Side-chain swaps in a nanobody against a response regulatory domain-containing protein

The target is a response regulatory domain-containing protein from Pseudomonadota.

Target sequence: MTRATILVIEDDDASRQLVTYLLEAAGHRVLAAENGAVGVRIALAESPDIILCDLQMPVMNGYEVARSLRTSMLWRVVPLVAVTAFSMPGDREKALDVGFNDHLSKPITPETFVQQVEAFLGPPFNPPAEG

Starting nanobody, numbered sequentially along the chain: QVQLVESGGGSVQAGGSLRLSCAASGSTYSIRPTGWFRQAPGKEREGVAALWRNGGITYYANSVKGRFTVSLDNAKNTVYLQMNSLKPEDTALYYCAARLAGGRSSDDPDKNYYWGQGTQVTVSA

Co-folded model of the target and the binder:
């Protein structure tokens, strides 16, 4: 289908490489960032179609990434999906409050991961017309 | 390069409706997140509503939720703002704006928008 530009913000090298591999194998362009500050800079420069962001990271965590991006109205409509190992009490609500749209649990399941990410993209920019 | 042309403004009584259009032309890029902003005399420009694509995430300012609806016609590269139950405080110059897609980049995030010329909406009591 249509290639998307996907930004992956993840500080763990192995996780970042696995996610990148799966998404590139599916035909997407992947931009990778090792922390939130680098991730925000890349997002602003490259305008990704979706951002996958770990919540717990050094330098700038995922909650700070969301707050930074969601100050601009046109960024509020870009999917921002948390990729997280645990659901601490209140963490989902906190993530939604700062602007995350949903989450995907770690460890990722390679067999379903790409389909889960693609579901957030929905139809491409030019979807088929309905009859 | 992208050009944005707004239309559909005008004068209506309070409680009335208008539909604004923002047509994008002159580029091979797909429509990126597009939004409506408005500016009343003597006030700062404020964001009103935005979308990226049909069926995707939308944003509405609290002052317009439930009254305004943003939508996209991909075949025409046109974004619409349906404004219902209009109030005098909705009176403003309405602009559409879209983010750049892959062409020109800037270190200043607020300078990466293409802007239309604006269309006036006037709501009388």
């Amino acid at each position: 289908m249509t290639r998307a530009t996907i930004l992956v913000i993840e500080d763990d090298d192995a996780s970042r490489q696995l996610v990148t591999y799966l998404l590139e194998a599916a035909g997407h362009r992947v931009l990778a960032a090792e922390n939130g500050a680098v991730g925000v800079r890349i997002a602003l420069a490259e305008s990704p179609d979706i951002i996958l962001c770990d919540l717990q990271m050094p330098v700038m965590n995922g909650y700070e990434v969301a707050r930074s991006l969601r100050t601009s109205m046109l960024w509020r409509v870009v999917p921002l999906v948390a990729v997280t190992a645990f659901s601490m009490p209140g963490d989902r609500e906190k993530a939604l409050d700062v602007g995350f749209n949903d989450h995907l649990s770690k460890p990722i399941t390679p067999e379903t991961f790409v389909q889960q990410v693609e579901a957030f993209l929905g139809p491409p920019f030019n979807p088929p017309a309905e009859g | 390069q992208v050009q944005l042309v707004e239309s559909g403004g005008g004068s209506v009584q309070a409680g009335g409706s208008l539909r604004l259009s923002c047509a994008a032309s002159g580029s091979t890029y797909s429509i990126r997140p597009t939004g409506w902003f408005r500016q009343a005399p003597g006030k700062e420009r404020e964001g009103v509503a935005a979308l990226w694509r049909n069926g995707g995430i939308t944003y509405y300012a609290n002052s317009v939720k439930g009254r305004f609806t943003v939508s996209l016609d991909n075949a025409k590269n046109t974004v619409y703002l349906q404004m219902n139950s209009l109030k005098p405080e909705d009176t403003a110059l309405y602009y559409c704006a879209a983010r750049l897609a892959g062409g020109r980049s800037s270190d200043d995030p607020d300078k990466n928008y293409y802007w239309g010329q604006g269309t006036q909406v006037t709501v009388s009591a």

All structures and binding outcomes here are computed predictions, with no affinity measurements behind them.

Mutant 1. T58L is predicted to be damaging relative to the starting nanobody, which serves as the baseline until a mutant improves on it. Binder T58, in CDR2, only grazes target V77, yet with leucine there the complex cannot be modelled reliably. So slight a contact does not explain the loss, and the swap is dropped.

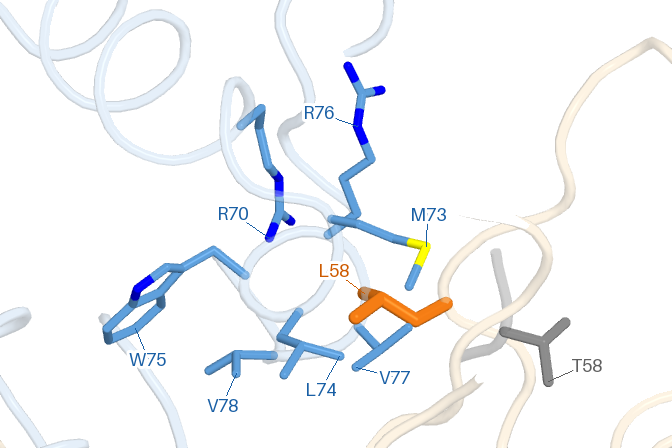
T58L, overlaid on the baseline pose near target R76 and V77, with the old side chain gray, the new one orange and target residues blue. These views use one predicted model apiece and draw its polar contacts as dashes; a bond that most other predictions lack is treated as absent in the text.

Mutant 2. With R32I+R53I+R99Y, predicted affinity decreases sharply. In the baseline, CDR1 R32 lies near target S47 and D49, and CDR2 R53 hydrogen-bonds to the backbone of target L121 and P123. CDR3 R99 bonds to target S47 while resting against L74 and W75. The mutant has no dependable pose. Losing these polar contacts together may be responsible, but no single swap can be blamed.

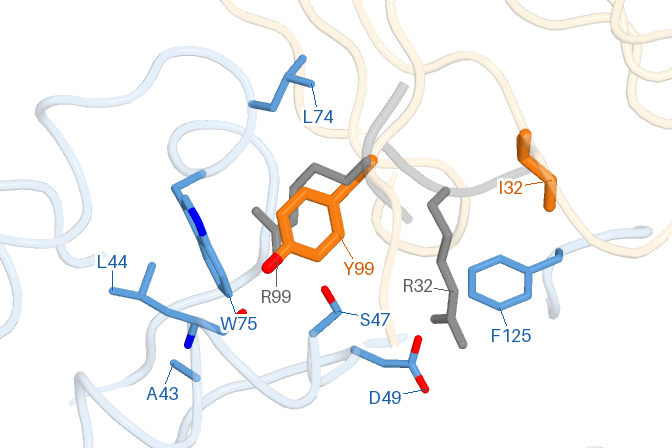
R99Y and R32I, overlaid on the baseline pose near target S47, D49, L74 and W75.

Mutant 3. S30E+I57L+Y59E is predicted to be severely damaging. Binder S30 has no lasting contact, but in CDR2, I57 lies against target V77, P79 and N101, and Y59 covers target M73 and R76. No convincing complex emerges. Glutamate might seem a partner for target R76, but it gives up the ring that covers the methionine, a possible cost alongside the reshaped side chain at 57.

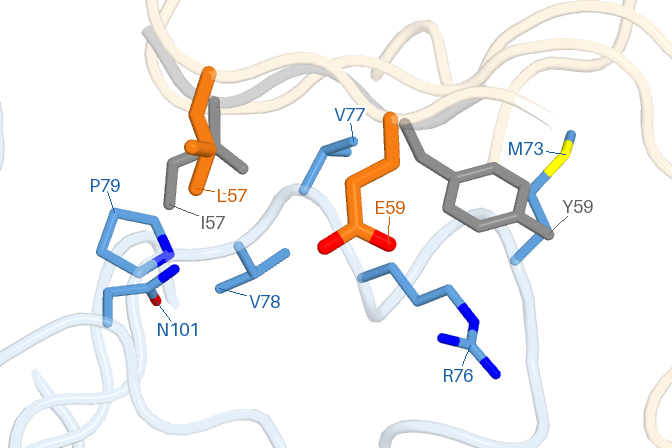
I57L and Y59E, overlaid on the baseline pose near target M73, R76, V77 and P79.

Mutant 4. Predicted affinity decreases steeply for I57K+A97V, and the binding mode becomes uncertain. Lysine brings a charge to where binder I57 meets nonpolar target V77 and P79. Valine adds bulk at the base of CDR3, where A97 just reaches target L74. Either could be unfavorable.

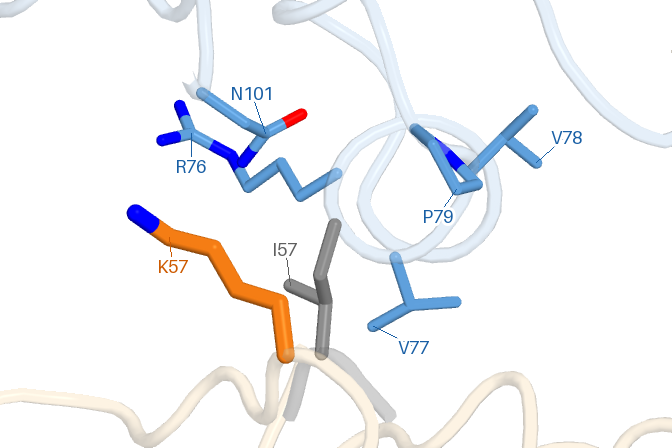
I57K, overlaid on the baseline pose near target V77, P79 and N101.

Mutant 5. L51F+Y59D is predicted to be highly damaging, with no reliable placement of the nanobody. Binder L51 only brushes target V77, whereas Y59 makes substantial contact with target M73 and R76. As in mutant 3, an acid replaces that ring, which suggests that charge is a poor substitute for its surface. Neither mutant isolates the swap, however.

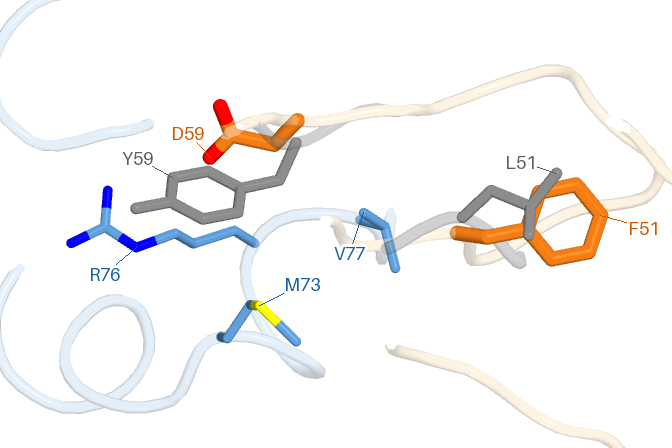
Y59D and L51F, overlaid on the baseline pose near target M73, R76 and V77.

Mutant 6. For L51R+Y59F+P109R, predicted affinity decreases. Binder F59 keeps the tyrosine's contacts with target M73 and R76, so these do not need the hydroxyl, and R51 remains marginal to target V77. The visible loss is in CDR3, where P109 rests on target L44 and arginine finds no steady partner. That may account for the result, and the starting baseline stands.

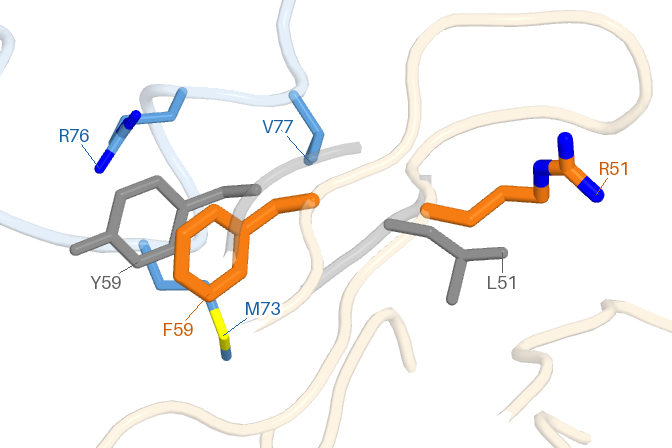
Y59F and L51R beside target M73, R76 and V77.

Mutant 7. P33A+G55S is predicted to be advantageous. In CDR1, proline's contact with target V77 gives way to alanine's with target L74. In CDR2, S55 lightly touches target L121, where glycine had no stable contact. Binder W52 now reaches target V78, and N54 bonds to the backbone of target P123 and meets F125, although binder R53 loses its bond to target L121. The loops seem to settle into a better fit, and both swaps enter the baseline.

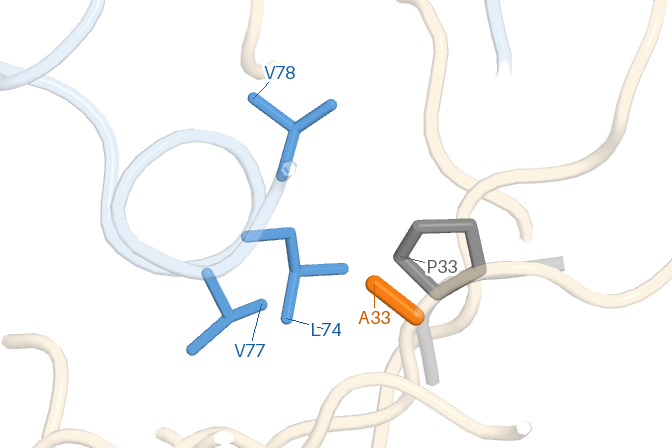
P33A beside target L74, V77 and V78.

Mutant 8. S30G+T58G+G103S lowers predicted affinity. Little changes locally at binder positions 30 and 58, while S103 in CDR3 gains a backbone hydrogen bond to target S47. Elsewhere, binder A24, T28 and Y29 pick up contacts with target P124 or F125, but binder R32 and N54 lose F125, and N54 loses its bond to target P123. The exchange appears unprofitable and is not kept.

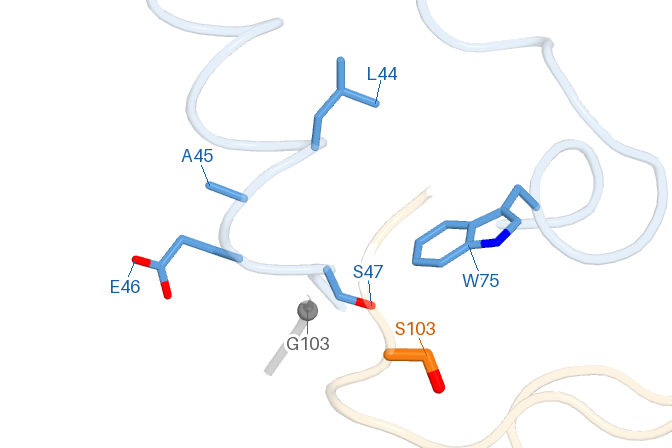
G103S beside target L44, A45, E46 and S47.

Mutant 9. A large decrease in predicted affinity follows G35R+P109I. In the baseline, binder G35 sits at the edge of target L74, and P109 lies against target S72. The mutant cannot be positioned with confidence. Arginine may be too large for the space beside the leucine, and removing proline may loosen CDR3.

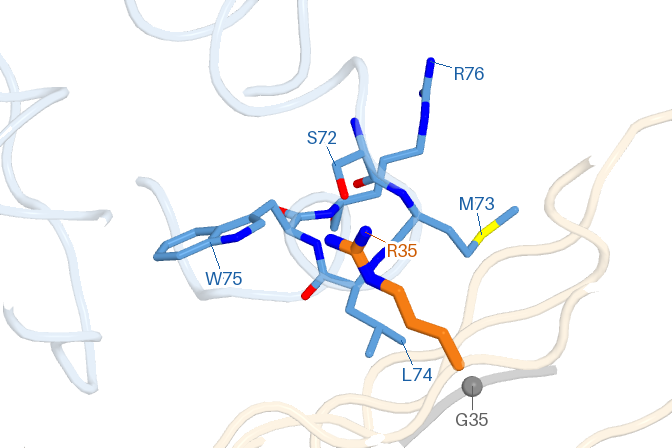
G35R, overlaid on the baseline pose near target M73, L74 and W75.

Mutant 10. A33F+A101Q is predicted to be strongly damaging and yields no trustworthy pose. Binder A33 already fits against target L74, so a phenyl ring could crowd the site despite its suitable hydrophobicity. Glutamine also enlarges CDR3 position 101, which skims target S47, and the two effects cannot be separated.

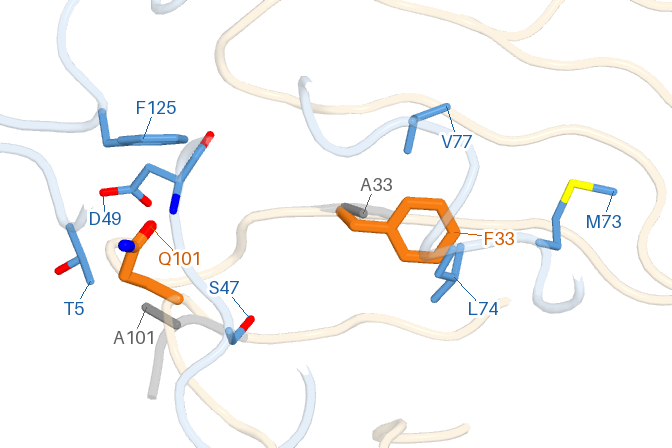
A101Q and A33F, overlaid on the baseline pose near target S47, L74 and V77.

Mutant 11. Predicted affinity increases with W52N+N54S+D107L. Binder W52 spreads across target D49, V77, V78, P79 and F125, whereas the smaller asparagine touches V77 and hydrogen-bonds to its backbone. Binder S54 gives up the bonds to target P123 and P124, and L107, like the aspartate, only grazes target L44. Binder A50 gains target L74, while R32 loses target F125. A closer fit around target L74 and V77 may outweigh the lost peripheral contacts. All three swaps are carried forward.

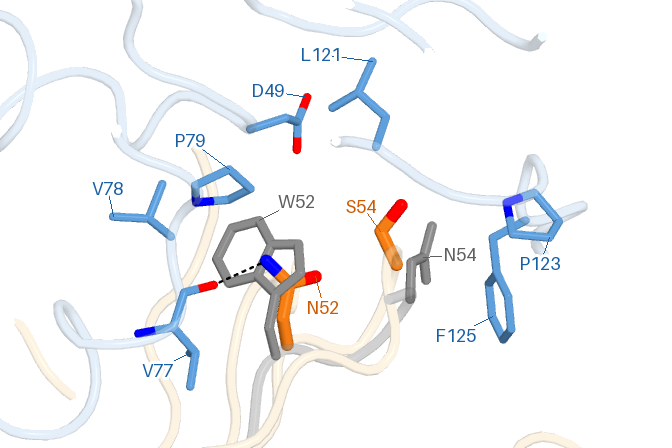
W52N and N54S beside target V77, P79, P123 and F125.

Mutant 12. R99I is predicted to be tolerated, leaving affinity about level. Isoleucine keeps the arginine's contact with target L74 and W75 but cannot form its hydrogen bonds to target S47 and the L74 backbone. Other contacts trade off: binder I57 gains target P79, for example, while A50 loses target L74. Nonpolar bulk therefore seems sufficient at 99. The baseline retains arginine.

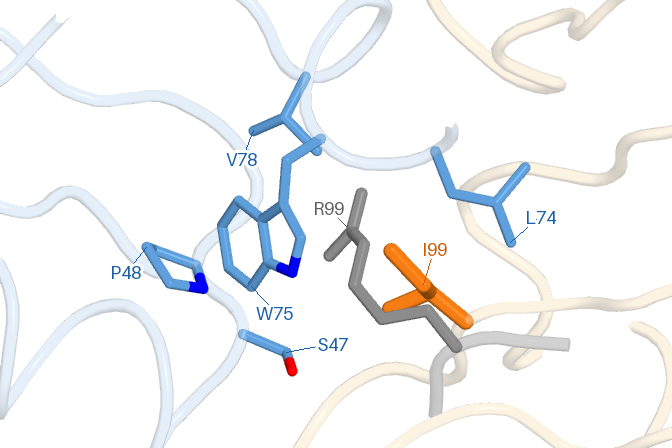
R99I beside target S47, L74 and W75.

Mutant 13. R53S+R99V+R104V is predicted to be very damaging. Binder position 53 lacks a steady contact before and after, and the light touch of position 104 moves from target L44 to A45 and E46. Binder V99 keeps target L74 but loses W75 and the arginine's hydrogen bonds. Binder Y113 also loses target W75, and A50 loses L74. Valine may be too short at 99, though the other swaps could contribute.

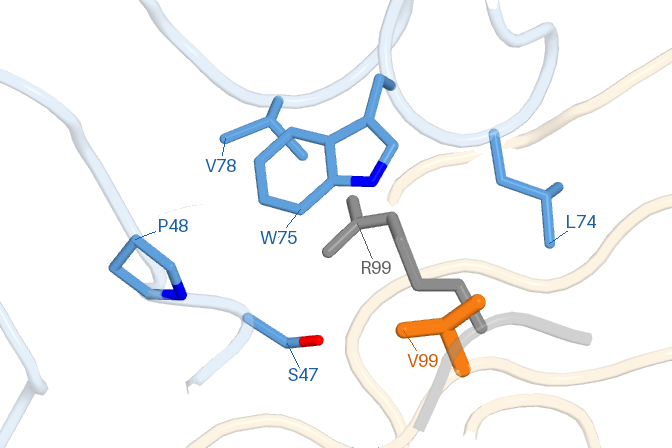
R99V beside target S47, L74 and W75.

Mutant 14. Under A50S+S55Q+R99S, predicted affinity decreases greatly and no credible pose remains. Serine puts a hydroxyl where binder A50 meets hydrophobic target M73, L74 and V77. At 99 it removes most of the side chain covering target L74 and W75. Glutamine enlarges binder position 55, on the fringe of target F120 and L121. Poorer nonpolar coverage is a plausible cause.

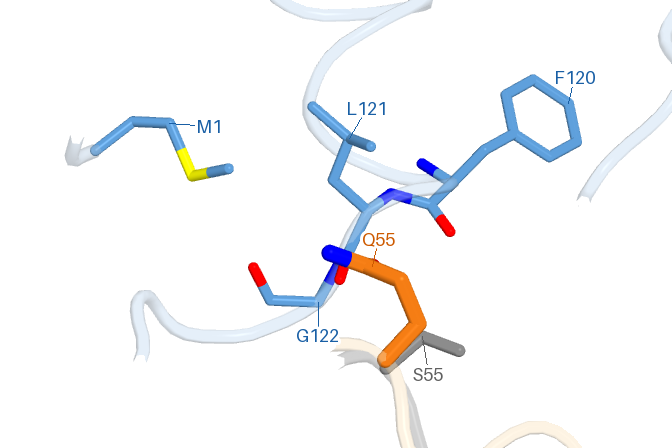
S55Q, overlaid on the baseline pose near target F120 and L121.

Mutant 15. A50L alone is predicted to be severely damaging, leaving the complex without a well-defined arrangement. The methyl group of binder A50 already touches target M73, L74 and V77. Leucine matches that patch chemically, so its size is the likely problem.

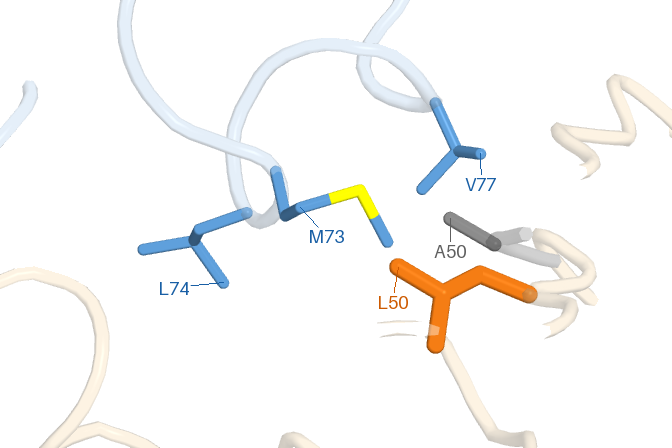
A50L near target M73, L74 and V77.

Mutant 16. R104G increases predicted affinity. The CDR3 arginine makes only glancing contact with target L44, whereas glycine forms a main-chain hydrogen bond with it. Binder P109 gains target W75, although G103 loses its backbone bond to target A45. Glycine probably lets the loop lie closer to the end of this target helix, and it joins the baseline.

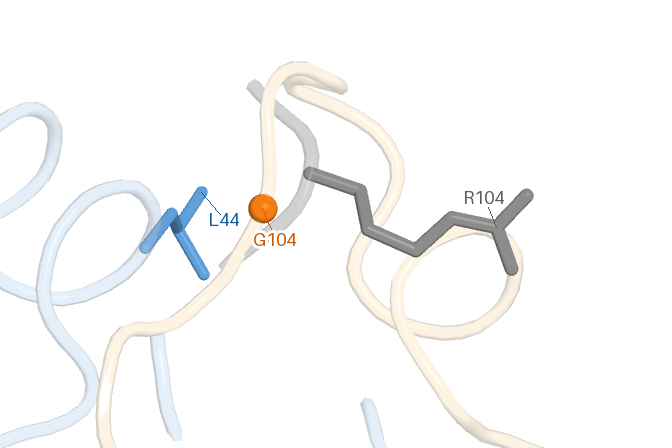
R104G beside target L44.

Mutant 17. T34A+R53W+R99L is predicted to be advantageous. Binder position 34 stays marginal to target L74, and W53 has no steady contact. L99 replaces the arginine's hydrogen bonds with close packing against target S47, L74 and W75. Binder R32 now bonds to the backbone of target S47, and G103 regains target A45, while I57 loses target V77 and G104 its bond to target L44. Leucine's fit may help, but the gain belongs to the three swaps together, which form the new baseline.

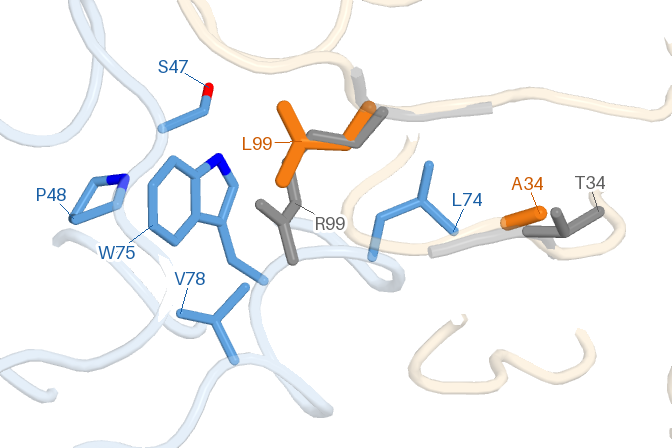
R99L and T34A beside target S47, L74 and W75.

Mutant 18. With G35I+G102Y+G104L, predicted affinity decreases heavily. In the baseline, binder G102 and G104 make main-chain bonds to target E46 and A45, respectively. Y102 has no stable contact, and L104 only skims target S47. Binder I35 reaches target M73, but the pose shifts, and framework F37 loses target M73 and L74. The added side chains probably obstruct the close approach that glycine allows, and none is kept.

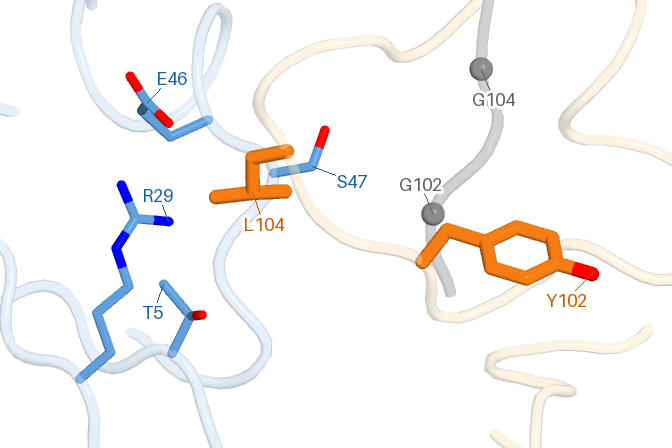
G102Y and G104L near target E46 and S47, with the baseline nanobody overlaid on the new pose.

The best design is mutant 17, which carries P33A+T34A+W52N+R53W+N54S+G55S+R99L+R104G+D107L. Its predicted affinity is far above that of the starting nanobody, and its interface is modelled with confidence.

Final sequence: QVQLVESGGGSVQAGGSLRLSCAASGSTYSIRAAGWFRQAPGKEREGVAALNWSSGITYYANSVKGRFTVSLDNAKNTVYLQMNSLKPEDTALYYCAALLAGGGSSLDPDKNYYWGQGTQVTVSA

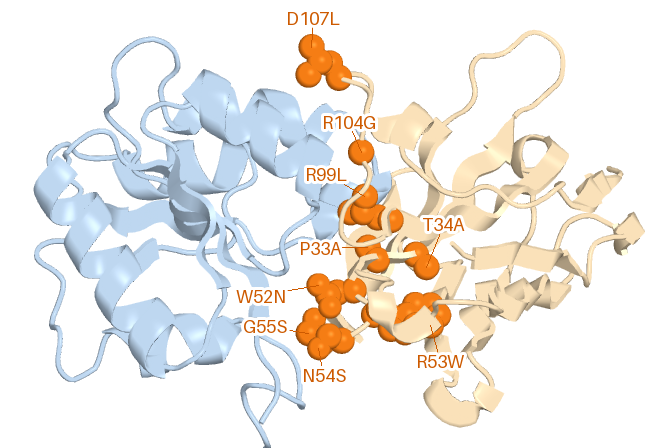
The final complex, with the target pale blue, the binder pale orange and side chains that differ from the start as orange spheres.

The predictions favor a close nonpolar fit around target M73, L74, W75 and V77. Binder F37, a small A50, an aromatic residue at 59 and Y113 supply much of it. Position 99 suits leucine, isoleucine or the long arginine side chain, and P109 rests against target L44, S72 and W75.

Around this patch, the modelled interface relies on hydrogen bonds, many to the target's backbone. Binder N52 bonds to target V77, and binder D110 and Y113 to target S72. Binder R32 bonds to target S47 and forms a salt bridge with D49. Glycines at binder positions 102 to 104 lay their main chain along target A45 and E46. Extensive contact with target L121 to F125 appears dispensable.

The predictions argue most directly against leucine at binder position 50 or 58. On weaker evidence from combined swaps, they also disfavor bulk at 33, 35 and 102 to 104, acids at 59, replacement of P109, and valine, serine or tyrosine at 99.